# Reading a nanobody interface on a plasmid stabilization protein

The target has a single tryptophan. It lies in a short strand, just before the helices that supply most of the binding site, and it offers a broad aromatic surface beside a patch of leucines, valines and alanines. Arginines and acids edge that patch, so a binder meets both grease and charge. The target is the plasmid stabilization protein from Streptomyces, possibly one domain of it; the binder is a nanobody. Every verdict on binding below, like every structure, is computed rather than measured.

Target: MHGPTSPARPRSRIVWETAALEAAARFLRDDLAGVRLLVESADLLPCGPRPAGTAAYGSPDVRRMHAGRYRLLYRVTAEGDTGGTAITVLHVGRIA

Starting nanobody: EVQLVESGGGLVQPGGSLRLSCAASGGTSSSYLTGWFRQAPGKEREFVAAIRSQSGSTAYADSVKGRFTISADNSKNTAYLQMNSLKPEDTAVYYCAKIFTISLSDWGQGTLVTVSS

The predicted pose of the binder on its target:
Amino acid sequence: MHGPTSPARPRSRIVWETAALEAAARFLRDDLAGVRLLVESADLLPCGPRPAGTAAYGSPDVRRMHAGRYRLLYRVTAEGDTGGTAITVLHVGRIA
Amino acid sequence: EVQLVESGGGLVQPGGSLRLSCAASGGTSSSYLTGWFRQAPGKEREFVAAIRSQSGSTAYADSVKGRFTISADNSKNTAYLQMNSLKPEDTAVYYCAKIFTISLSDWGQGTLVTVSS
């Protein structure tokens, strides 16, 4: 969030851990529309990591987001070289 | 409306390689989640590999790790599955599914991969 003091590089990014990506892909078998909503919601997180309706979950840097029938757990990490936010998607589950 | 076309299947000897493609046509879109699945006769469709094309994040079923590689060419809206060290157990119809920012797509028609001794 501080002003840039380094070369102009991408500032915010999102990465999916393997288990989370596997889960999202498996849900495609029977819920393409729901998985689309989930992925679109997650893609907004680099620009707004703590949207309304999300909550802290366990540790200070881990948050929970609901998108339709899915729950997504993600970590927010501030980039140490200023200006960037990294989002790591840790887990995706279907809410029964 | 976006249409998905799988291609690259065929008959190959054990130990051989094939490269499958999943191309999208029609509509304007950038794919951001592509999954490959396969279905052998009498079995349920199972997950093989996935890629989030914007970040390059990938995932693989344990049975294919180290042998298969998924990749994407965003400029062509195409995902690839490079299959090396093929085994008879890999014989199946392979399907892809993609999620697009602007439009939805269904499953493609499938491409048959036969690995025979």
């Amino acid at each position: 969030m501080h002003g840039p003091t380094s070369p102009a590089r991408p500032r915010s990014r999102i990465v999916w851990e393997t288990a989370a990506l596997e889960a999202a892909a498996r849900f495609l078998r029977d819920d393409l529309a729901g998985v689309r909503l989930l992925v679109e919601s997650a893609d907004l997180l680099p620009c707004g990591p703590r949207p309304a309706g999300t909550a802290a979950y366990g540790s200070p840097d881990v948050r929970r987001m609901h998108a339709g029938r899915y729950r997504l757990l993600y970590r927010v990490t501030a980039e140490g070289d200023t200006g960037g936010t990294a989002i790591t998607v840790l887990h995706v589950g279907r809410i029964a | 409306e976006v249409q998905l076309v799988e291609s690259g299947g065929g008959l190959v000897q054990p130990g051989g390689s094939l490269r499958l493609s999943c191309a999208a046509s029609g509509g304007t879109s950038s794919s951001y989640l592509t999954g490959w699945f396969r279905q052998a006769p009498g079995k349920e469709r199972e997950f093989v590999a996935a890629i989030r094309s914007q970040s390059g994040s990938t995932a693989y079923a344990d049975s294919v790790k180290g042998r298969f590689t998924i990749s994407a060419d965003n400029s062509k809206n195409t995902a690839y599955l490079q299959m090396n060290s093929l085994k008879p157990e890999d014989t199946a119809v392979y399907y892809c599914a993609k999620i697009f920012t602007i439009s939805l797509s269904d499953w493609g028609q499938g491409t048959l991969v036969t690995v025979s001794s």

Numbering runs sequentially along each chain. On the target, the tryptophan is W16, the greasy patch includes L21, L28, V35 and V39, and the charged residues include R29, R36, E40 and D43. The starting binder reaches them with its three CDR loops and part of its framework. Each variant below is built on the incumbent, the best design so far, and replaces it only if predicted to bind better.

## 1. Y32->T / L33->Y / F100->Y / I102->D

In CDR1, binder Y32 packs against target V39, and L33 against L21 and L28. In CDR3, F100 hydrogen-bonds to R36 through its backbone, and I102 just grazes R36. How does the variant carrying all four mutations bind, compared with the incumbent?

Result: It is predicted to bind more weakly, so the starting design remains the incumbent. The model finds no reliable placement for the new side chains. Trading greasy side chains for more polar ones may be part of the cost, but four mutations made together cannot be blamed individually.

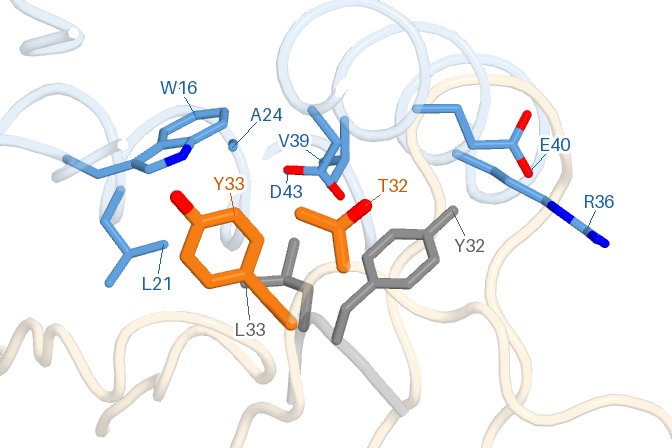
Close-up of Y32->T and L33->Y laid onto the earlier design's pose, with old side chains gray, new ones orange and target residues, including L21, V39 and D43, blue. In every panel, a dashed line is a polar contact in that particular model; the text follows the consensus of the predictions, so the two can differ.

## 2. L33->Y

Now one of those mutations stands alone. L33, in CDR1, nestles against target L21 and L28. Before L33->Y goes on the order sheet: does it hurt binding?

Result: Yes, binding is predicted to suffer, and the incumbent stays. No trustworthy contacts can be read for Y33. Tyrosine is larger than leucine and carries a polar hydroxyl, which probably suits a leucine-lined spot less well. This mutation is unfavorable by itself, so it may have contributed to the previous loss.

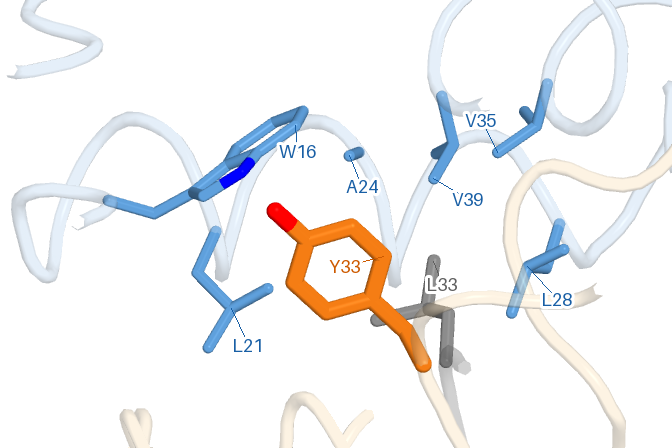
Close-up of L33->Y laid onto the earlier design's pose, with target residues including L21 and L28.

## 3. A97->N

A97 sits at the start of CDR3, where its small side chain lightly touches target L28. Does A97->N leave the binder better or worse than the incumbent?

Result: Worse, by prediction; alanine stays. The pose of N97 is too uncertain to give contacts. The likely problem is that asparagine is both bulkier and more polar than alanine, a poor match for a neighboring leucine.

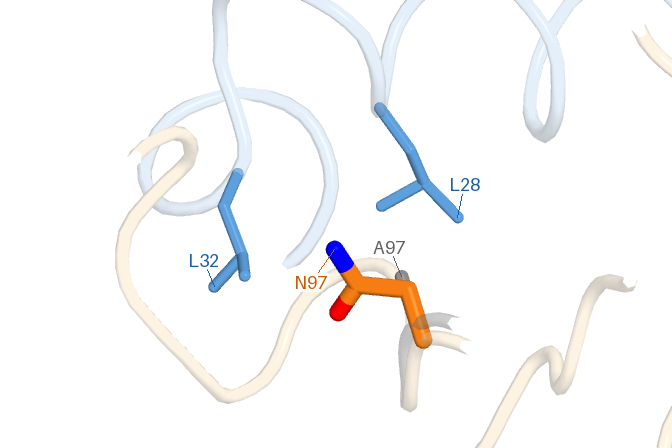
Close-up of A97->N laid onto the earlier design's pose, with target residues L28 and L32.

## 4. I99->V

I99, in CDR3, packs against target L28, V35 and R36. Valine is also greasy and branched, but slightly smaller. How does the I99->V variant bind, compared with the incumbent?

Result: It is predicted to bind more tightly, and V99 is carried forward in a new incumbent. V99 keeps all three contacts. Elsewhere, S31 gains a hydrogen bond to D43, S55 packs on V15, and the backbone of T58 hydrogen-bonds to T18. The smaller side chain may ease crowding, though the unchanged contacts at this position do not prove it.

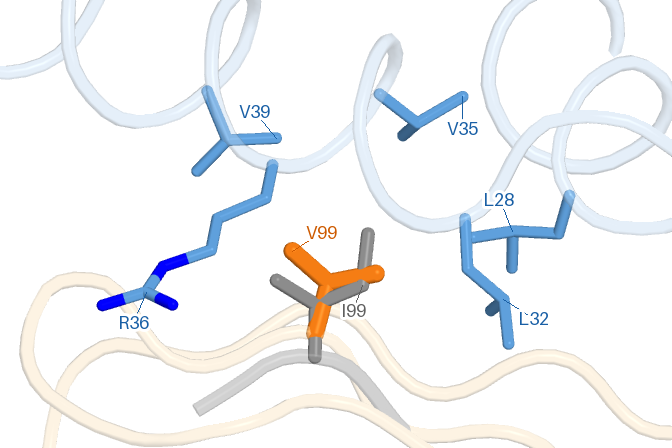
Close-up of I99->V, with target residues including L28, V35 and R36.

## 5. S55->R

S55, in CDR2, now packs against target V15. Before S55->R goes on the order sheet: does it hurt binding?

Result: Yes, and the predicted loss is large. The incumbent keeps its serine. R55 has no dependable pose, so its contacts remain unknown. A long, charged side chain is probably a poor replacement for a small one beside a valine.

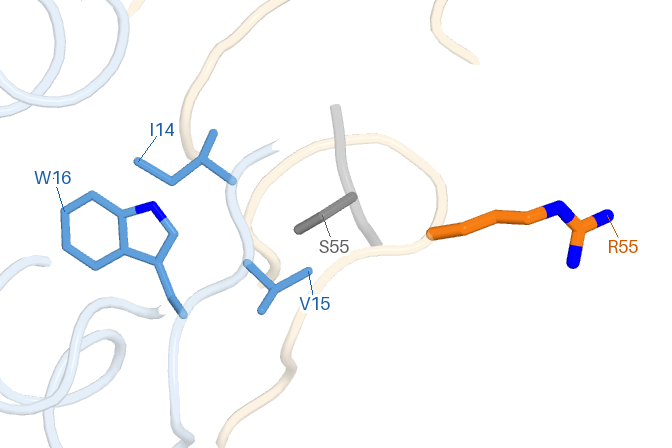
Close-up of S55->R laid onto the earlier design's pose, with target residues I14, V15 and W16.

## 6. S57->R

S57, also in CDR2, packs on target W16, and its side chain hydrogen-bonds to that residue's backbone. Does S57->R leave the binder better or worse than the incumbent?

Result: Worse, according to the prediction, so S57 stays. The model gives R57 no secure position. Arginine can also hydrogen-bond, so polarity alone is not the issue; its much greater bulk is the likelier difficulty.

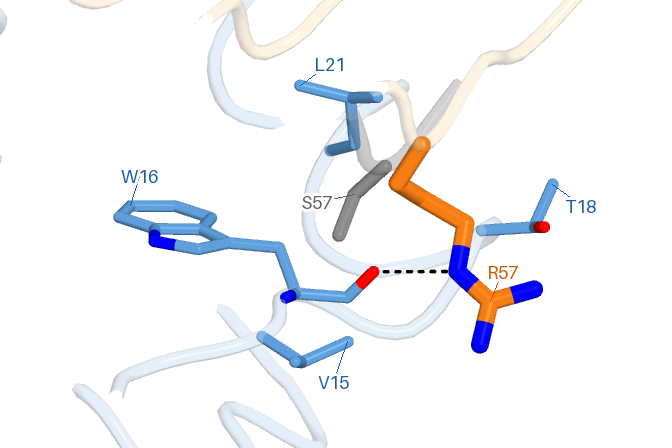
Close-up of S57->R, with target residues including W16, T18 and L21.

## 7. S57->Y / T58->S / S105->N / D106->W

S57 keeps its two interactions with target W16, and next to it the backbone of T58 hydrogen-bonds to T18. At the far end of CDR3, S105 and D106 each make only slight contact with L32. How does this four-mutation variant bind, compared with the incumbent?

Result: It is predicted to bind far more weakly, and none of the four mutations is kept. No convincing pose emerges for any of the new residues. Two of them, Y57 and W106, are large aromatics in place of smaller side chains, so crowding is plausible, but the combination does not show which mutation matters.

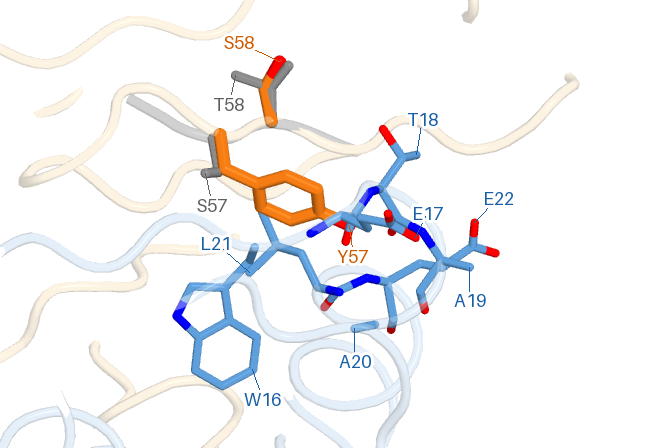
Close-up of S57->Y and T58->S laid onto the earlier design's pose, with target residues including W16, T18 and L21.

## 8. S31->N

S31, in CDR1, hydrogen-bonds to target D43. Asparagine is polar too, but larger. Before S31->N goes on the order sheet: does it hurt binding?

Result: Yes, binding is predicted to weaken, and serine stays. N31 holds no lasting contact with the target, and S57 no longer packs on W16. Y32 does pack on V39 and E40, and R52 on L21, yet these gains do not rescue the variant. The lost hydrogen bond to D43 is the likeliest reason.

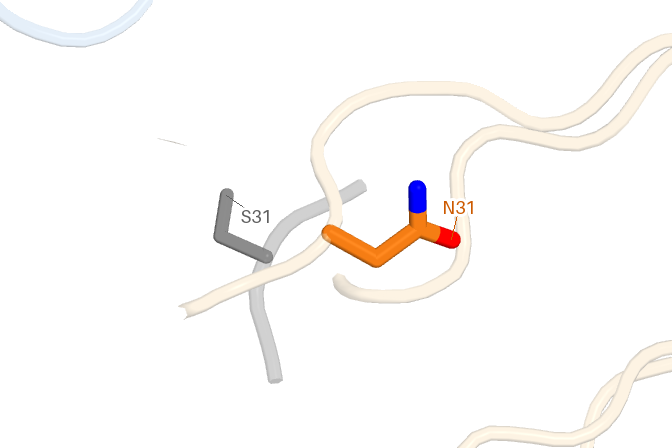
Close-up of S31->N with the old binder laid onto the new pose; no target residue is near enough to be drawn.

## 9. Y32->L

In the incumbent, Y32 of CDR1 has no lasting contact with the target, although it packed on V39 in the starting design. Does Y32->L leave the binder better or worse than the incumbent?

Result: Better, by prediction, and L32 joins V99 in the new incumbent. L32 packs on V39, and R52 packs on L21. In exchange, S31 loses its hydrogen bond to D43, while L33 and A50 lose their packing on L21. Leucine against valine is a natural greasy match, which may outweigh those losses.

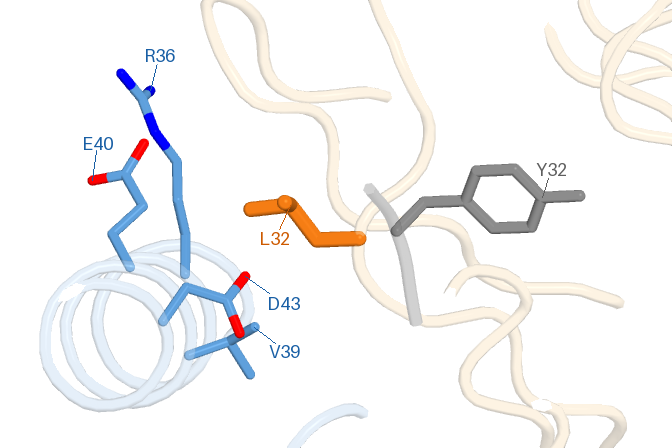
Close-up of Y32->L, with target residues including R36, V39 and D43.

## 10. S103->E

S103, in CDR3, skims target R36. The mutation introduces a negative charge near that positive one. How does the S103->E variant bind, compared with the incumbent?

Result: It is predicted to bind more tightly, so E103 is carried forward. Its own contact with R36 remains slight. F37 now packs on R29 and R52 on V39, while S55 gives up V15. Attraction between opposite charges is a reasonable explanation, although the model shows no salt bridge here.

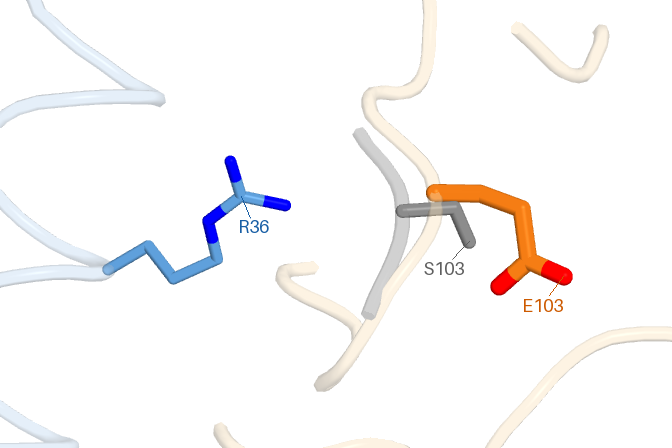
Close-up of S103->E, with target residue R36.

## 11. L104->T

L104, in CDR3, packs on target A33 and R36. Before L104->T goes on the order sheet: does it hurt binding?

Result: No, it is predicted to be essentially neutral, and the incumbent keeps leucine. T104 merely brushes R36. R52 also loses V39, and S57 its packing on W16, but the backbones of F100 and T101 gain hydrogen bonds to R36. Those bonds may offset the lost greasy contact.

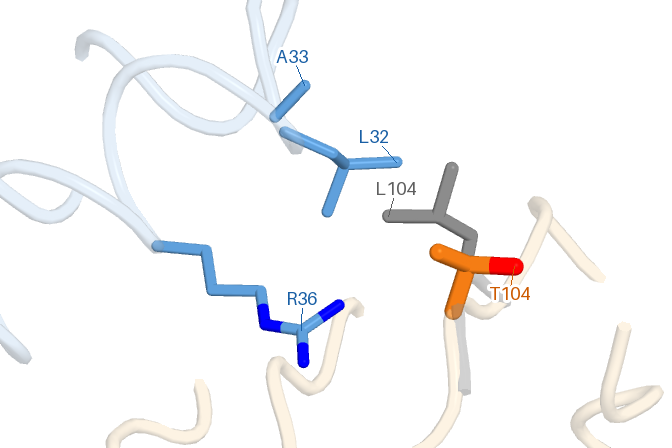
Close-up of L104->T, with target residues L32, A33 and R36.

## 12. L32->F

L32, in CDR1, packs on target V39. Phenylalanine is greasy as well, but bigger and aromatic. Does L32->F leave the binder better or worse than the incumbent?

Result: Much worse, by prediction, so L32 stays. F32 still packs on V39, and the only listed loss is R52's packing on that same valine. The contacts hardly account for so large a drop; the bulk of the ring is a possible cause.

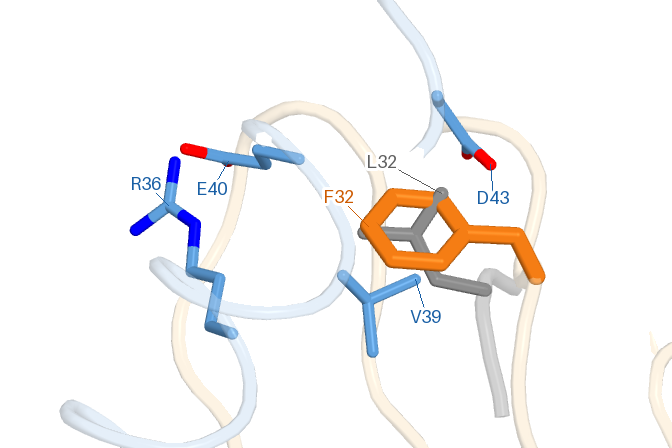
Close-up of L32->F, with target residues including V39, E40 and D43.

## 13. T58->S

T58, in CDR2, makes light contact with target T18 and L21. How does the T58->S variant bind, compared with the incumbent?

Result: It is predicted to bind about as well, and the incumbent keeps threonine. S58 makes the same light contacts, although S57 stops packing on W16. Both side chains are small and carry a hydroxyl, so a small effect is unsurprising.

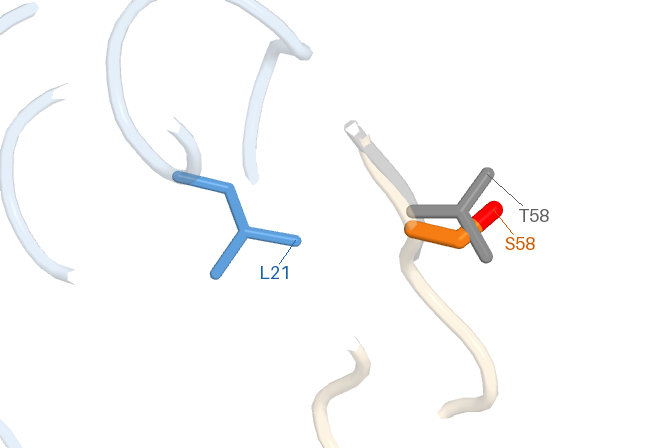
Close-up of T58->S, with target residue L21.

## 14. A59->F

A59, at the end of CDR2, packs closely on target T18, L21 and E22. Before A59->F goes on the order sheet: does it hurt binding?

Result: Yes, severely, according to the prediction, and alanine remains. The model cannot place F59 with confidence. Phenylalanine is far larger than alanine, so there is probably too little room for it.

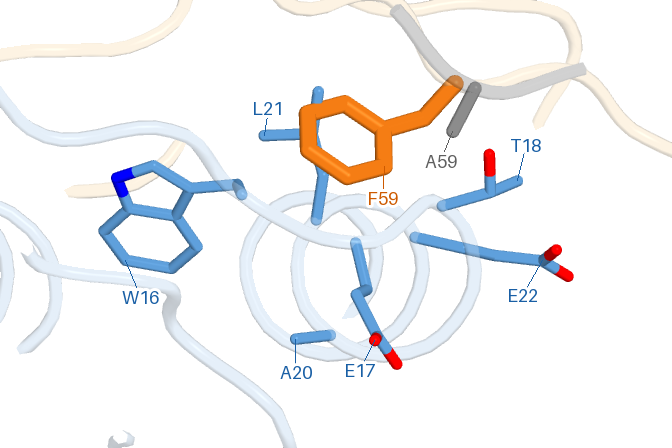
Close-up of A59->F laid onto the earlier design's pose, with target residues including T18, L21 and E22.

## 15. I51->T

I51, in CDR2, has only a passing contact with target L21. Does I51->T leave the binder better or worse than the incumbent?

Result: Neither; predicted binding is about equal, and isoleucine stays. T51 makes the same passing contact, and F37 additionally packs on A25. With so little contact here, the change in polarity probably has little to act on.

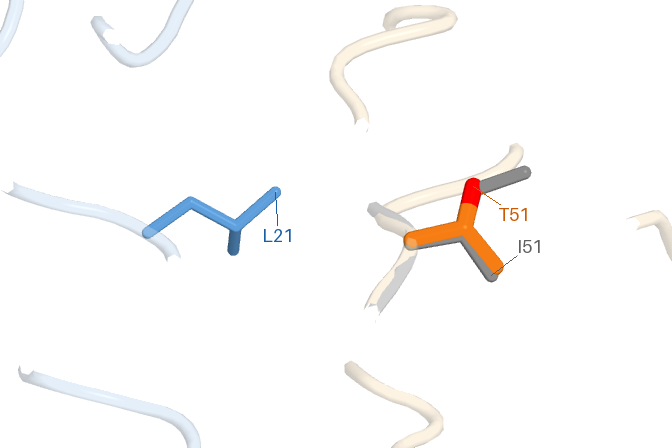
Close-up of I51->T, with target residue L21.

## 16. L32->A

L32 returns, still packed on target V39, this time with a smaller replacement. How does the L32->A variant bind, compared with the incumbent?

Result: It is predicted to bind far more weakly, so leucine holds its place. A32 makes no lasting contact. R52 loses V39 and A97 loses L28, while L33 picks up V39 and S55 picks up V15. Alanine is probably too short to replace leucine's greasy contact.

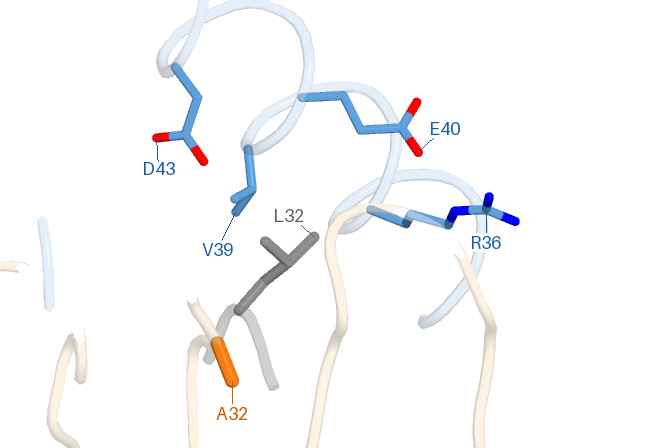
Close-up of L32->A, with target residues including R36, V39 and D43.

## 17. K98->M

K98, in CDR3, only just meets target L32. The mutation removes a positive charge but keeps a long side chain. Before K98->M goes on the order sheet: does it hurt binding?

Result: No, predicted binding is practically unchanged, and lysine stays. M98 meets L32 just as lightly. R45 gains packing on R29, and the backbone of T101 a hydrogen bond to R36; R52 loses L21 and V39, and S57 loses its packing on W16. The charge at this position seems to matter little.

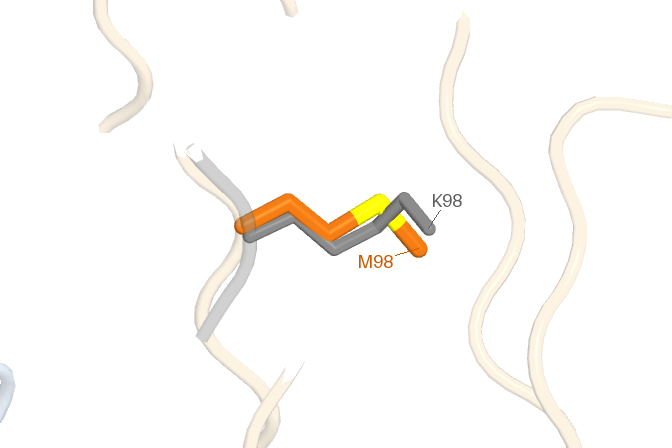
Close-up of K98->M; no target residue is near enough to be drawn.

## 18. S105->G

S105, late in CDR3, makes a faint contact with target L32. Does S105->G leave the binder better or worse than the incumbent?

Result: Neither; the two are predicted to bind about equally, and serine stays. G105 keeps the faint contact. The backbones of F100 and T101 gain hydrogen bonds to R36, and L104 packs on L32, with no clear benefit. Serine's small side chain appears to contribute little.

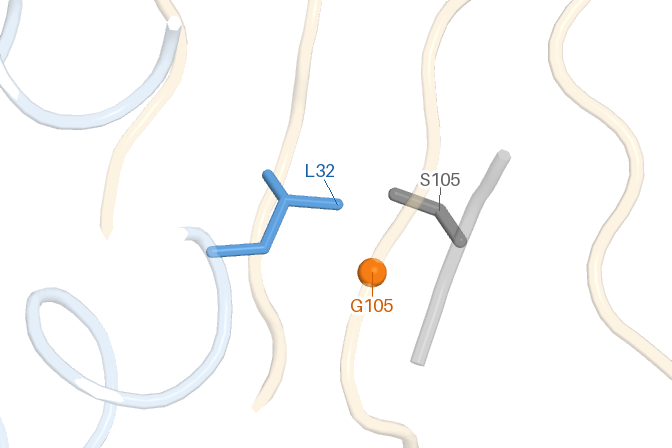
Close-up of S105->G, with target residue L32.

## 19. S55->T / I102->G / L104->T / S105->G

S55, in CDR2, lightly touches target I14. In CDR3, I102 hydrogen-bonds to R36 through its backbone, L104 packs on A33 and R36, and S105 grazes L32. How does the variant combining these four mutations bind, compared with the incumbent?

Result: It is predicted to bind more tightly, and all four mutations are carried forward. The backbone of G102 now hydrogen-bonds to E40, T104 packs on L32 and A33, and W107 packs on L32; T55 and G105 keep their light contacts. R52 loses W16 and V39, and S57 its hydrogen bond to W16. L104->T and S105->G are each neutral alone, so the gain may need S55->T, I102->G or the combination; nothing here separates them.

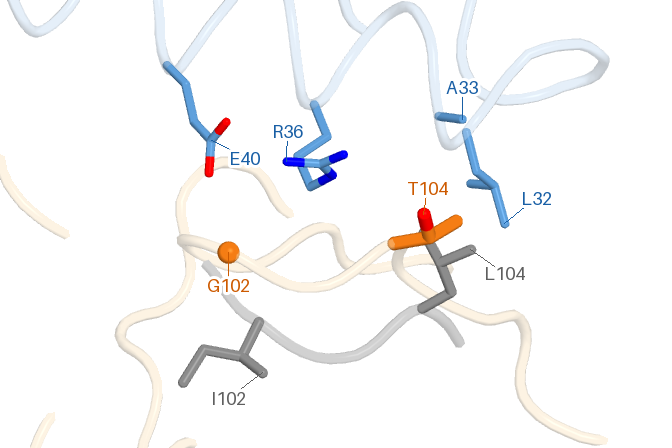
Close-up of L104->T and I102->G, with target residues L32, A33, R36 and E40.

## The best design

The last variant is the overall best, predicted to bind far better than the starting design. It carries Y32->L, S55->T, I99->V, I102->G, S103->E, L104->T and S105->G.

Final nanobody: EVQLVESGGGLVQPGGSLRLSCAASGGTSSSLLTGWFRQAPGKEREFVAAIRSQTGSTAYADSVKGRFTISADNSKNTAYLQMNSLKPEDTAVYYCAKVFTGETGDWGQGTLVTVSS

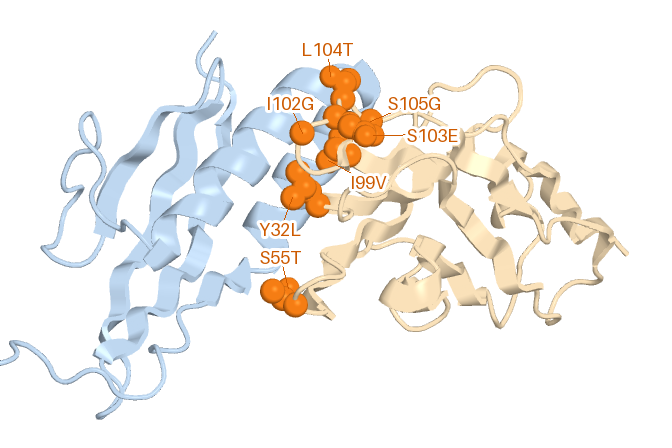
The whole final complex, target pale blue and binder pale orange, with the side chains that differ from the start as orange spheres.

## What this target wants from a binder

The predictions favor a greasy core of well-judged size. At position 32, leucine facing V39 is preferred: tyrosine is weaker, and phenylalanine and alanine are much weaker. At 33, leucine beats tyrosine against the target's helical patch. At 99, valine beats isoleucine beside L28 and R36.

Where CDR2 meets the target, small side chains are favored. A59 should stay small, since phenylalanine costs a great deal. Arginine is unfavorable at 57 and especially at 55; threonine at 55 is accepted within a winning combination. In CDR3, alanine is preferred to asparagine at 97.

Charge helps when it is well placed. Glutamate at 103, near R36, is favored, and the final model pairs binder R52 with D43 and E44 with R29, though neither pair was tested by mutation. S31 is preferred to asparagine. Framework residues F37, F47 and W107 also pack on the target in the final model, so they look worth keeping, again untested.

Positions 51, 58, 98, 104 and 105 tolerate the single changes tried, leaving some freedom there. Glycine at 102 belongs to a winning set, but its own effect is unknown. Above all, the predictions advise against bulk in tight places and against polar groups pressed into the leucine-rich patch.